Interviewer: The target is a bacterial limonene-1,2-epoxide hydrolase domain-containing protein: MSPRLIIEAFLDAWNENDVDRIHSFMSEDIAYHNIPMEPIHGRSAARAFAEAFGVGTTMKAEWELVHIAEQGDIVMTERIDSFIDPNGNRVTVPIMGVFRIRDGLISEWRDYFDLATFERQLATIKSAEPRAAGNAR

The starting design is a 68-residue minibinder: MSEELKEQLEKIAEALGRIAKDVDEEGMEQYEYIIENFDELADELGAFGMSYIIAMLFLKSLKKAAER

Here is the predicted structure of the unmutated complex.
């Protein structure tokens, strides 16, 4: 399976919100780094972090692949990644991702994005979170 | 947010605090603060905001665990 096809399937797993499938693409010793945040080492830690955010329970991912390119065992993606909470509130962030594939698994994953873009949307949700009449059910 | 959603998020924070206790004793005050002030924080931050701060606090605990 080409590195590009592996990453396309990985993104499909995110869009299915299948936490087991998502982490099945990772090597045990994956280096996972959301660049504005602390790096994570290991598949178990990456999974625990995703579950702490509610992936597989309360949070739904909707990730749009805009462009994808392969260079040897490296795959680069341009994405528009959204997360949606159980109330339907959405945060959307443009992301550039870099992946390394080794032995058919993701061994490195770095996502580059502007954290302030995420945090401004979060602040907007807080101030505008209404109890919409007739939509509660 | 619904009471059911508040309970789900609170259970996640409690479970992560138990895990962090073994590896990030310095962070336990922050987990305790979140639990003790859960309703106020949930009202202020909403479901998305609560999920974010819980995840970010746990990320700090993962870093501590890796340093051991």
């Amino acid at each position: 399976m080409s590195p590009r096809l592996i990453i396309e399937a990985f993104l499909d797993a995110w869009n299915e919100n299948d936490v087991d499938r998502i982490h099945s693409f990772m090597s045990e010793d994956i280096a996972y780094h959301n660049i504005p945040m602390e790096p994570i080492h290991g598949r178990s830690a990456a999974r625990a972090f995703a579950e702490a955010f509610g992936v597989g329970t309360t949070m739904k991912a909707e990730w749009e692949l805009v462009h994808i390119a392969e260079q040897g065992d490296i795959v680069m993606t341009e994405r528009i990644d959204s997360f949606i909470d159980p109330n339907g509130n959405r945060v959307t962030v443009p992301i550039m991702g870099v992946f390394r594939i080794r032995d058919g698994l993701i061994s490195e994953w770095r996502d580059y994005f502007d954290l302030a873009t995420f945090e401004r949307q979060l602040a907007t949700i807080k101030s505008a979170e209404p109890r919409a009449a007739g939509n509660a059910r | 947010m619904s009471e059911e959603l508040k309970e789900q998020l609170e259970k996640i924070a409690e479970a992560l605090g138990r895990i962090a206790k073994d590896v990030d004793e310095e962070g336990m005050e922050q987990y305790e603060y979140i639990i003790e002030n859960f309703d106020e924080l949930a009202d202020e931050l909403g479901a998305f905001g609560m999920s974010y701060i819980i995840a970010m606090l746990f990320l700090k605990s993962l870093k501590k665990a890796a340093e051991r």

How does it sit on the target?

Designer: Mainly through its third helix. Binder F48 lies in a largely hydrophobic pocket that includes target F53, M59, F83, V91 and L122, and binder Y52 rests against target F118 and L122. Further along, binder A55, F58 and L59 gather around target F49. Helix 1 runs alongside, touching target A52, T58 and P86. All structures and outcomes here are computed predictions, untested by experiment.

Interviewer: What happens with Y52S in the binder?

Designer: Predicted affinity falls sharply. Serine is too small to replace the ring that covers target F118 and L122, which is the likely cause. The variant cannot be placed reliably, so its contacts are unknown.

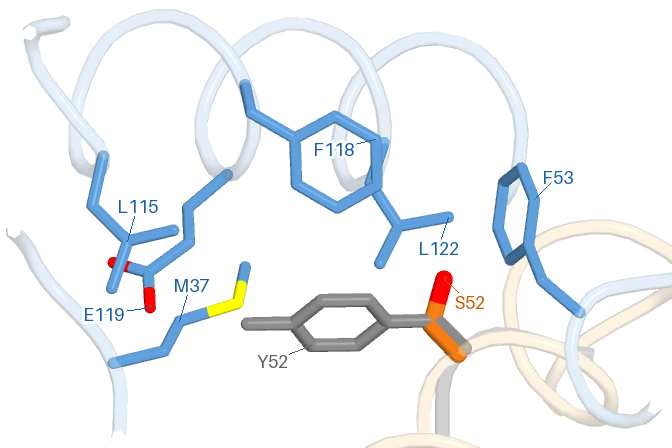
Y52S near target F118, E119 and L122, with the old side chain gray, the new one orange and target residues blue. The close-ups each come from a single predicted structure, whose polar contacts are dashed; the text counts only contacts that most of the models share.

Interviewer: And G49I, also in helix 3?

Designer: It is predicted to be tolerated, without a gain, so the parent stays. Glycine only grazes target L122, while isoleucine reaches target I125. Losses elsewhere, including binder A47 against target D85, may offset that contact.

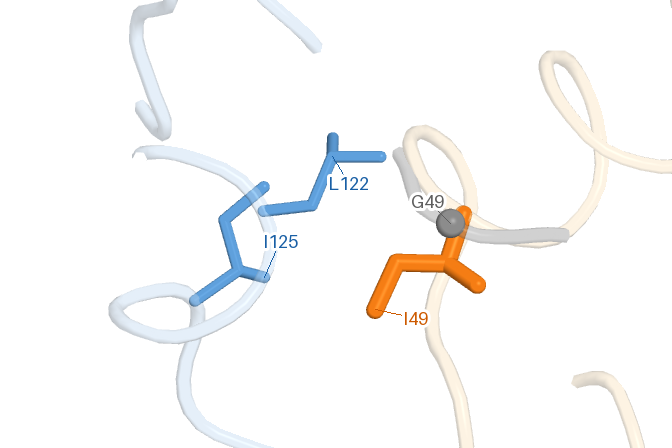
G49I beside target L122 and I125.

Interviewer: How does A47G fare?

Designer: It is a poorer predicted binder. The helix 3 alanine leans on target D85, whereas glycine merely brushes target E129. The missing methyl may cost both packing and helix stability.

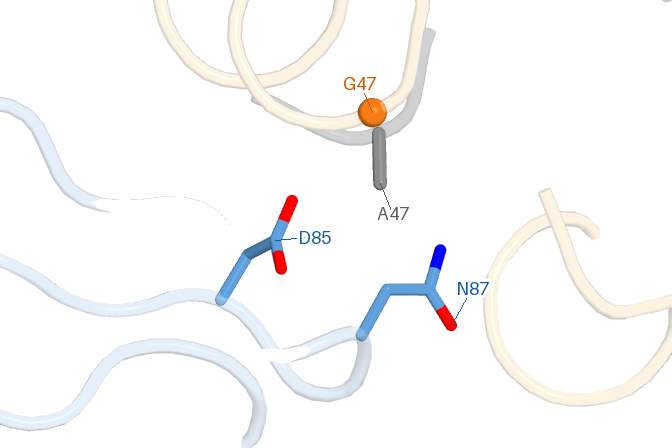
A47G with target D85 and N87.

Interviewer: What about L5S, in helix 1?

Designer: Predicted affinity is about level, and the edit is not kept. Serine gives up most of leucine's contact with target T58 and P86. Either that packing matters little, or gains elsewhere compensate, such as a hydrogen bond from binder S51 to the target F53 backbone.

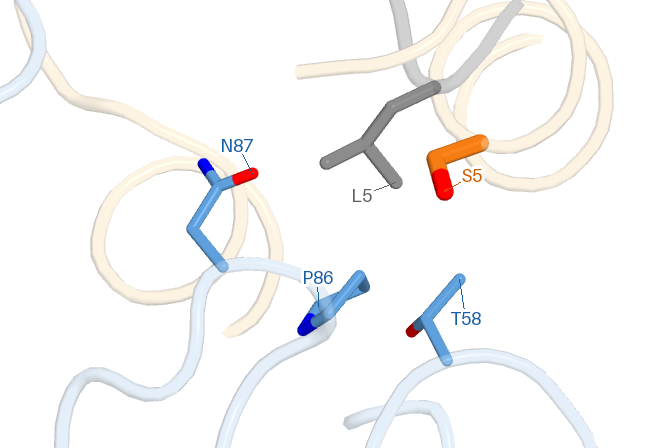
L5S near target T58, P86 and N87.

Interviewer: What does A15I/F58V do?

Designer: Predicted affinity rises, and this variant becomes the parent. In helix 1, alanine 15 has no steady partner, but isoleucine reaches target A48, E51 and A52. In helix 3, valine keeps phenylalanine's contacts with target A48 and A52 while losing F49. The added packing may help, but neither edit can be credited alone.

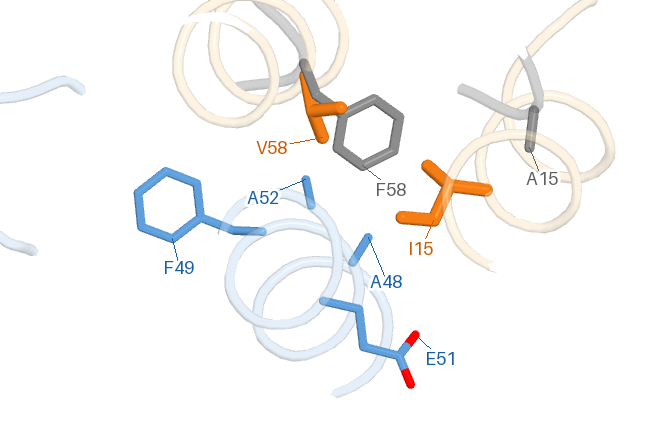
A15I/F58V with target A48, F49, E51 and A52.

Interviewer: On that parent, what about A47R/I54S?

Designer: The pair is predicted to be severely damaging. In the parent's helix 3, A47 touches target D85 and P86, and I54 touches target A52. The variant has no dependable pose. Arginine may crowd its site, or serine may remove useful hydrophobic packing.

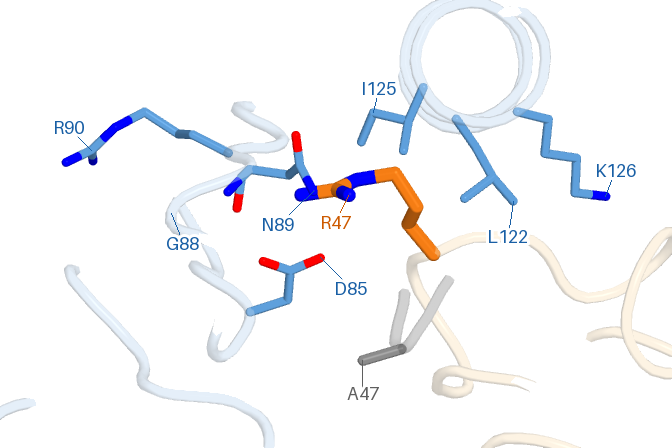
A47R, with the variant laid onto the parent's pose, near target D85, N89 and R90.

Interviewer: And Q8Y/L59K?

Designer: It is far inferior by the score. Tyrosine in helix 1 keeps glutamine's hydrogen bond to the target A52 backbone but loses the one to target T58. Lysine in helix 3 meets the same target residues as leucine, M37, E38, I40 and F49, and bonds to the E38 backbone. Placing a charge in that mostly nonpolar patch may be costly, though the two effects cannot be separated.

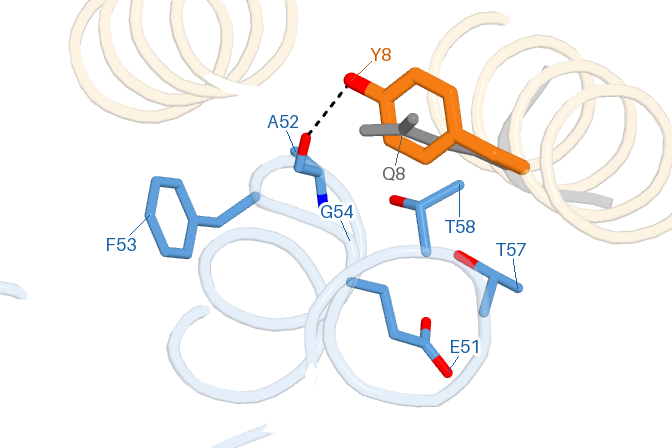
Q8Y near target A52, G54 and T58.

Interviewer: What comes of S51L?

Designer: A much poorer predicted binder. Both side chains reach from helix 3 to target F53 and M59, but only serine can hydrogen bond to the F53 backbone. Helix 1 also loses contacts with target G54, T57 and T58, which suggests that leucine's bulk disturbs the neighbouring fit.

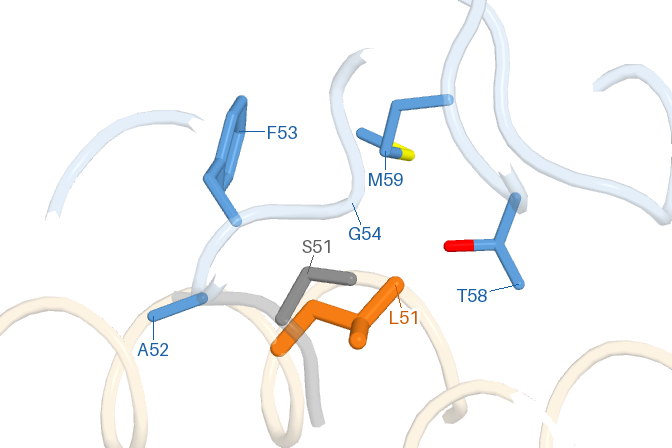
S51L beside target F53, G54 and M59.

Interviewer: How about I54M/V58W?

Designer: Predicted affinity falls steeply. The parent's two helix 3 residues lie against target A52, with V58 also on target A48. Tryptophan may be too large there, although the starting design accommodates phenylalanine. With two edits and no trustworthy pose, the cause stays uncertain.

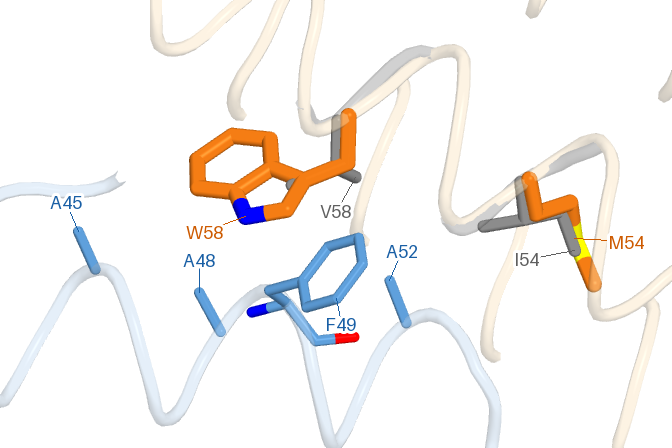
I54M/V58W with target A45, A48, F49 and A52.

Interviewer: What does E4W give?

Designer: Essentially no change by the score, so glutamate stays. Near the start of helix 1, it touches target T57 and T58, while tryptophan touches T58 and P86. Binder Q8 also loses its bond to the target A52 backbone. The large ring seems only to trade contacts.

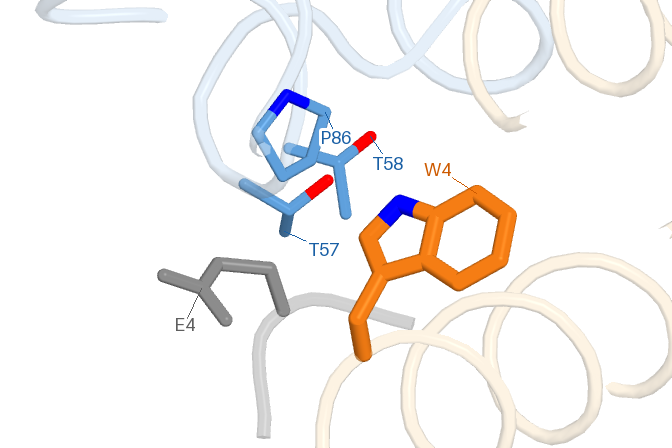
E4W near target T57, T58 and P86.

Interviewer: And L59A?

Designer: It is predicted to be highly damaging. Leucine spans target M37, E38, I40 and F49, whereas alanine reaches only F49. As a single edit, this is cleaner evidence that helix 3 needs a sizeable side chain to cover that patch.

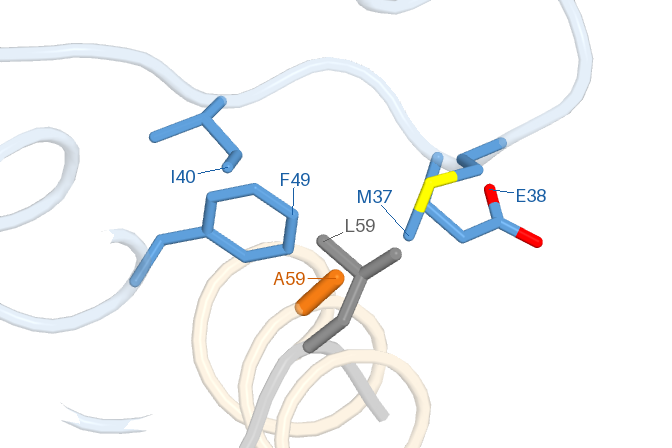
L59A with target M37, E38, I40 and F49.

Interviewer: What happens with I15R?

Designer: It is superior by the score and becomes the parent, with V58 retained. Isoleucine's packing against target A48, E51 and A52 gives way to a salt bridge with E51. Pairing with that acid plausibly suits the site better than covering it, though other helix 1 contacts shift too.

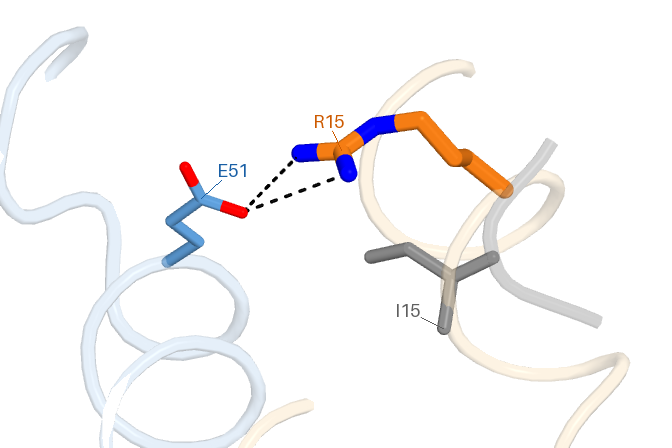
I15R and target E51, with the old binder laid onto the new pose.

Interviewer: One turn back along helix 1, what about I12M?

Designer: Predicted affinity falls. Isoleucine rests on target A52, while methionine moves to target G54, and binder L9 and L16 lose contact with target T58 and E51 respectively. A flexible nonpolar chain probably offers little to the polar backbone there.

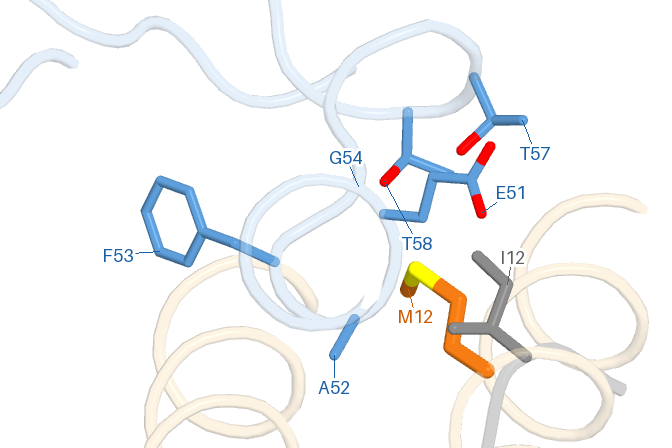
I12M near target A52, G54 and T58.

Interviewer: How does F48M compare?

Designer: It is predicted to be tolerated, but the parent keeps phenylalanine. Methionine occupies the same pocket, holding target F53, M59, V91 and L122, among others, while exchanging F83 and F118 for I84 and R90. A backbone hydrogen bond to target D85 also goes. Hydrophobic filling appears to matter more than an aromatic ring.

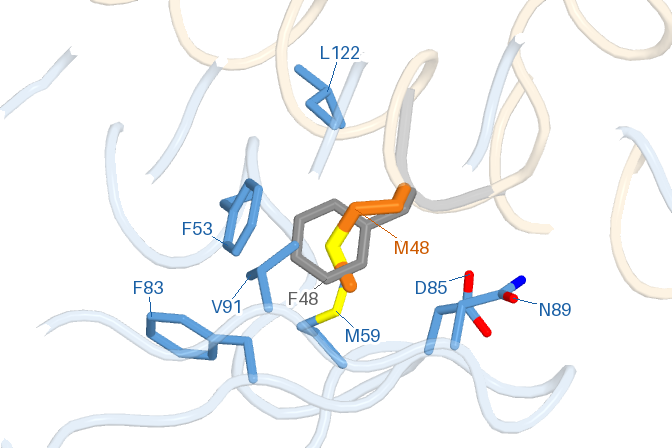
F48M among target F53, M59, F83, V91 and L122.

Interviewer: And I12Q?

Designer: That edit is predicted to be advantageous and is carried forward. Where isoleucine simply touches target A52, glutamine hydrogen bonds to its backbone and to target T58, and lies against target G54. Methionine also reaches G54, so the polar amide is the likely difference. Binder S51 also regains its bond to the target F53 backbone.

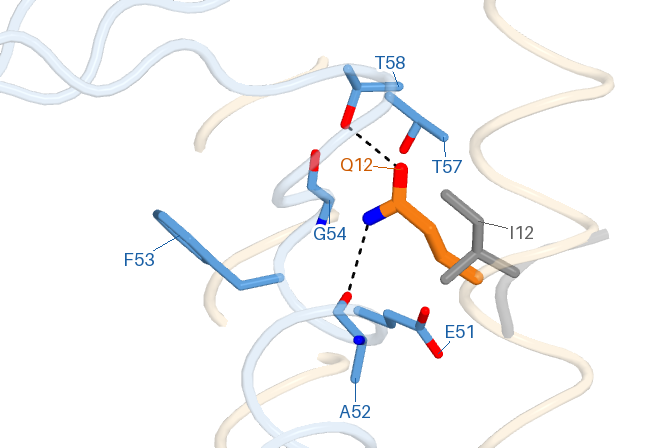
I12Q with target A52, G54, T57 and T58.

Interviewer: What does A55V do?

Designer: It makes a far poorer predicted binder. Valine meets the same target residues as alanine, F49, A52 and F53, but contacts shift elsewhere, with binder F48 losing target F118. The contacts alone do not explain so large a drop. Possibly the branched side chain keeps helix 3 from seating closely.

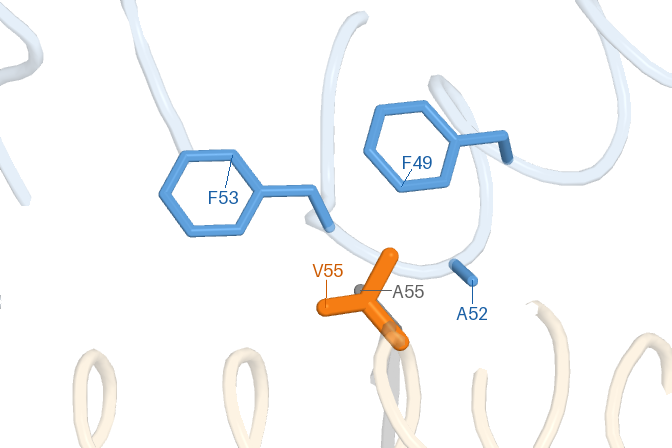
A55V against target F49, A52 and F53.

Interviewer: Which design is best overall?

Designer: The one carrying I12Q/A15R/F58V, a far better predicted binder than the start, with a confidently modelled interface: MSEELKEQLEKQAERLGRIAKDVDEEGMEQYEYIIENFDELADELGAFGMSYIIAMLVLKSLKKAAER

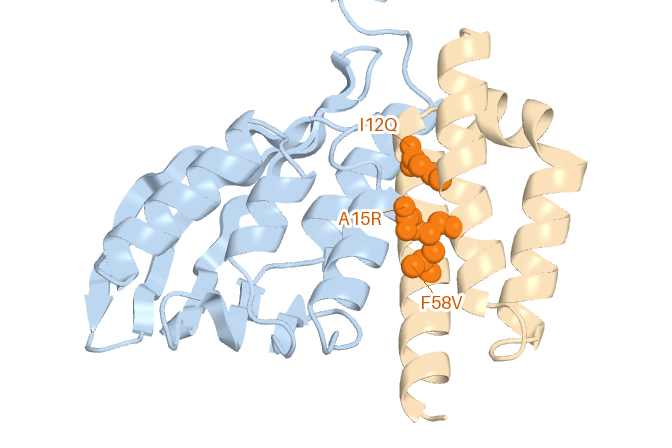
The whole final complex, with the target pale blue, the binder pale orange and the side chains of I12Q/A15R/F58V as orange spheres.

Interviewer: So what does this target want from a binder?

Designer: The predictions favor a closely fitted, mostly hydrophobic helix 3. That means a large nonpolar residue at binder position 48, either phenylalanine or methionine, tyrosine at 52 over target F118 and L122, and leucine at 59 across target M37, I40 and F49. Around these anchors they favor small binder residues: alanine at 47 and 55, and serine at 51 to bond with the target backbone. Valine serves at 58, though its own contribution is not isolated.

On helix 1 they favor polar side chains with specific partners: glutamine at 12 for the target A52 backbone and T58, and arginine at 15 for target E51. Binder positions 4, 5 and 49 look more permissive.

They argue against shrinking binder Y52 or L59, enlarging S51 or A55, and placing glycine at 47 or methionine at 12. A charge at 47 or 59 and tryptophan at 58 are also suspect, though that evidence comes only from paired edits.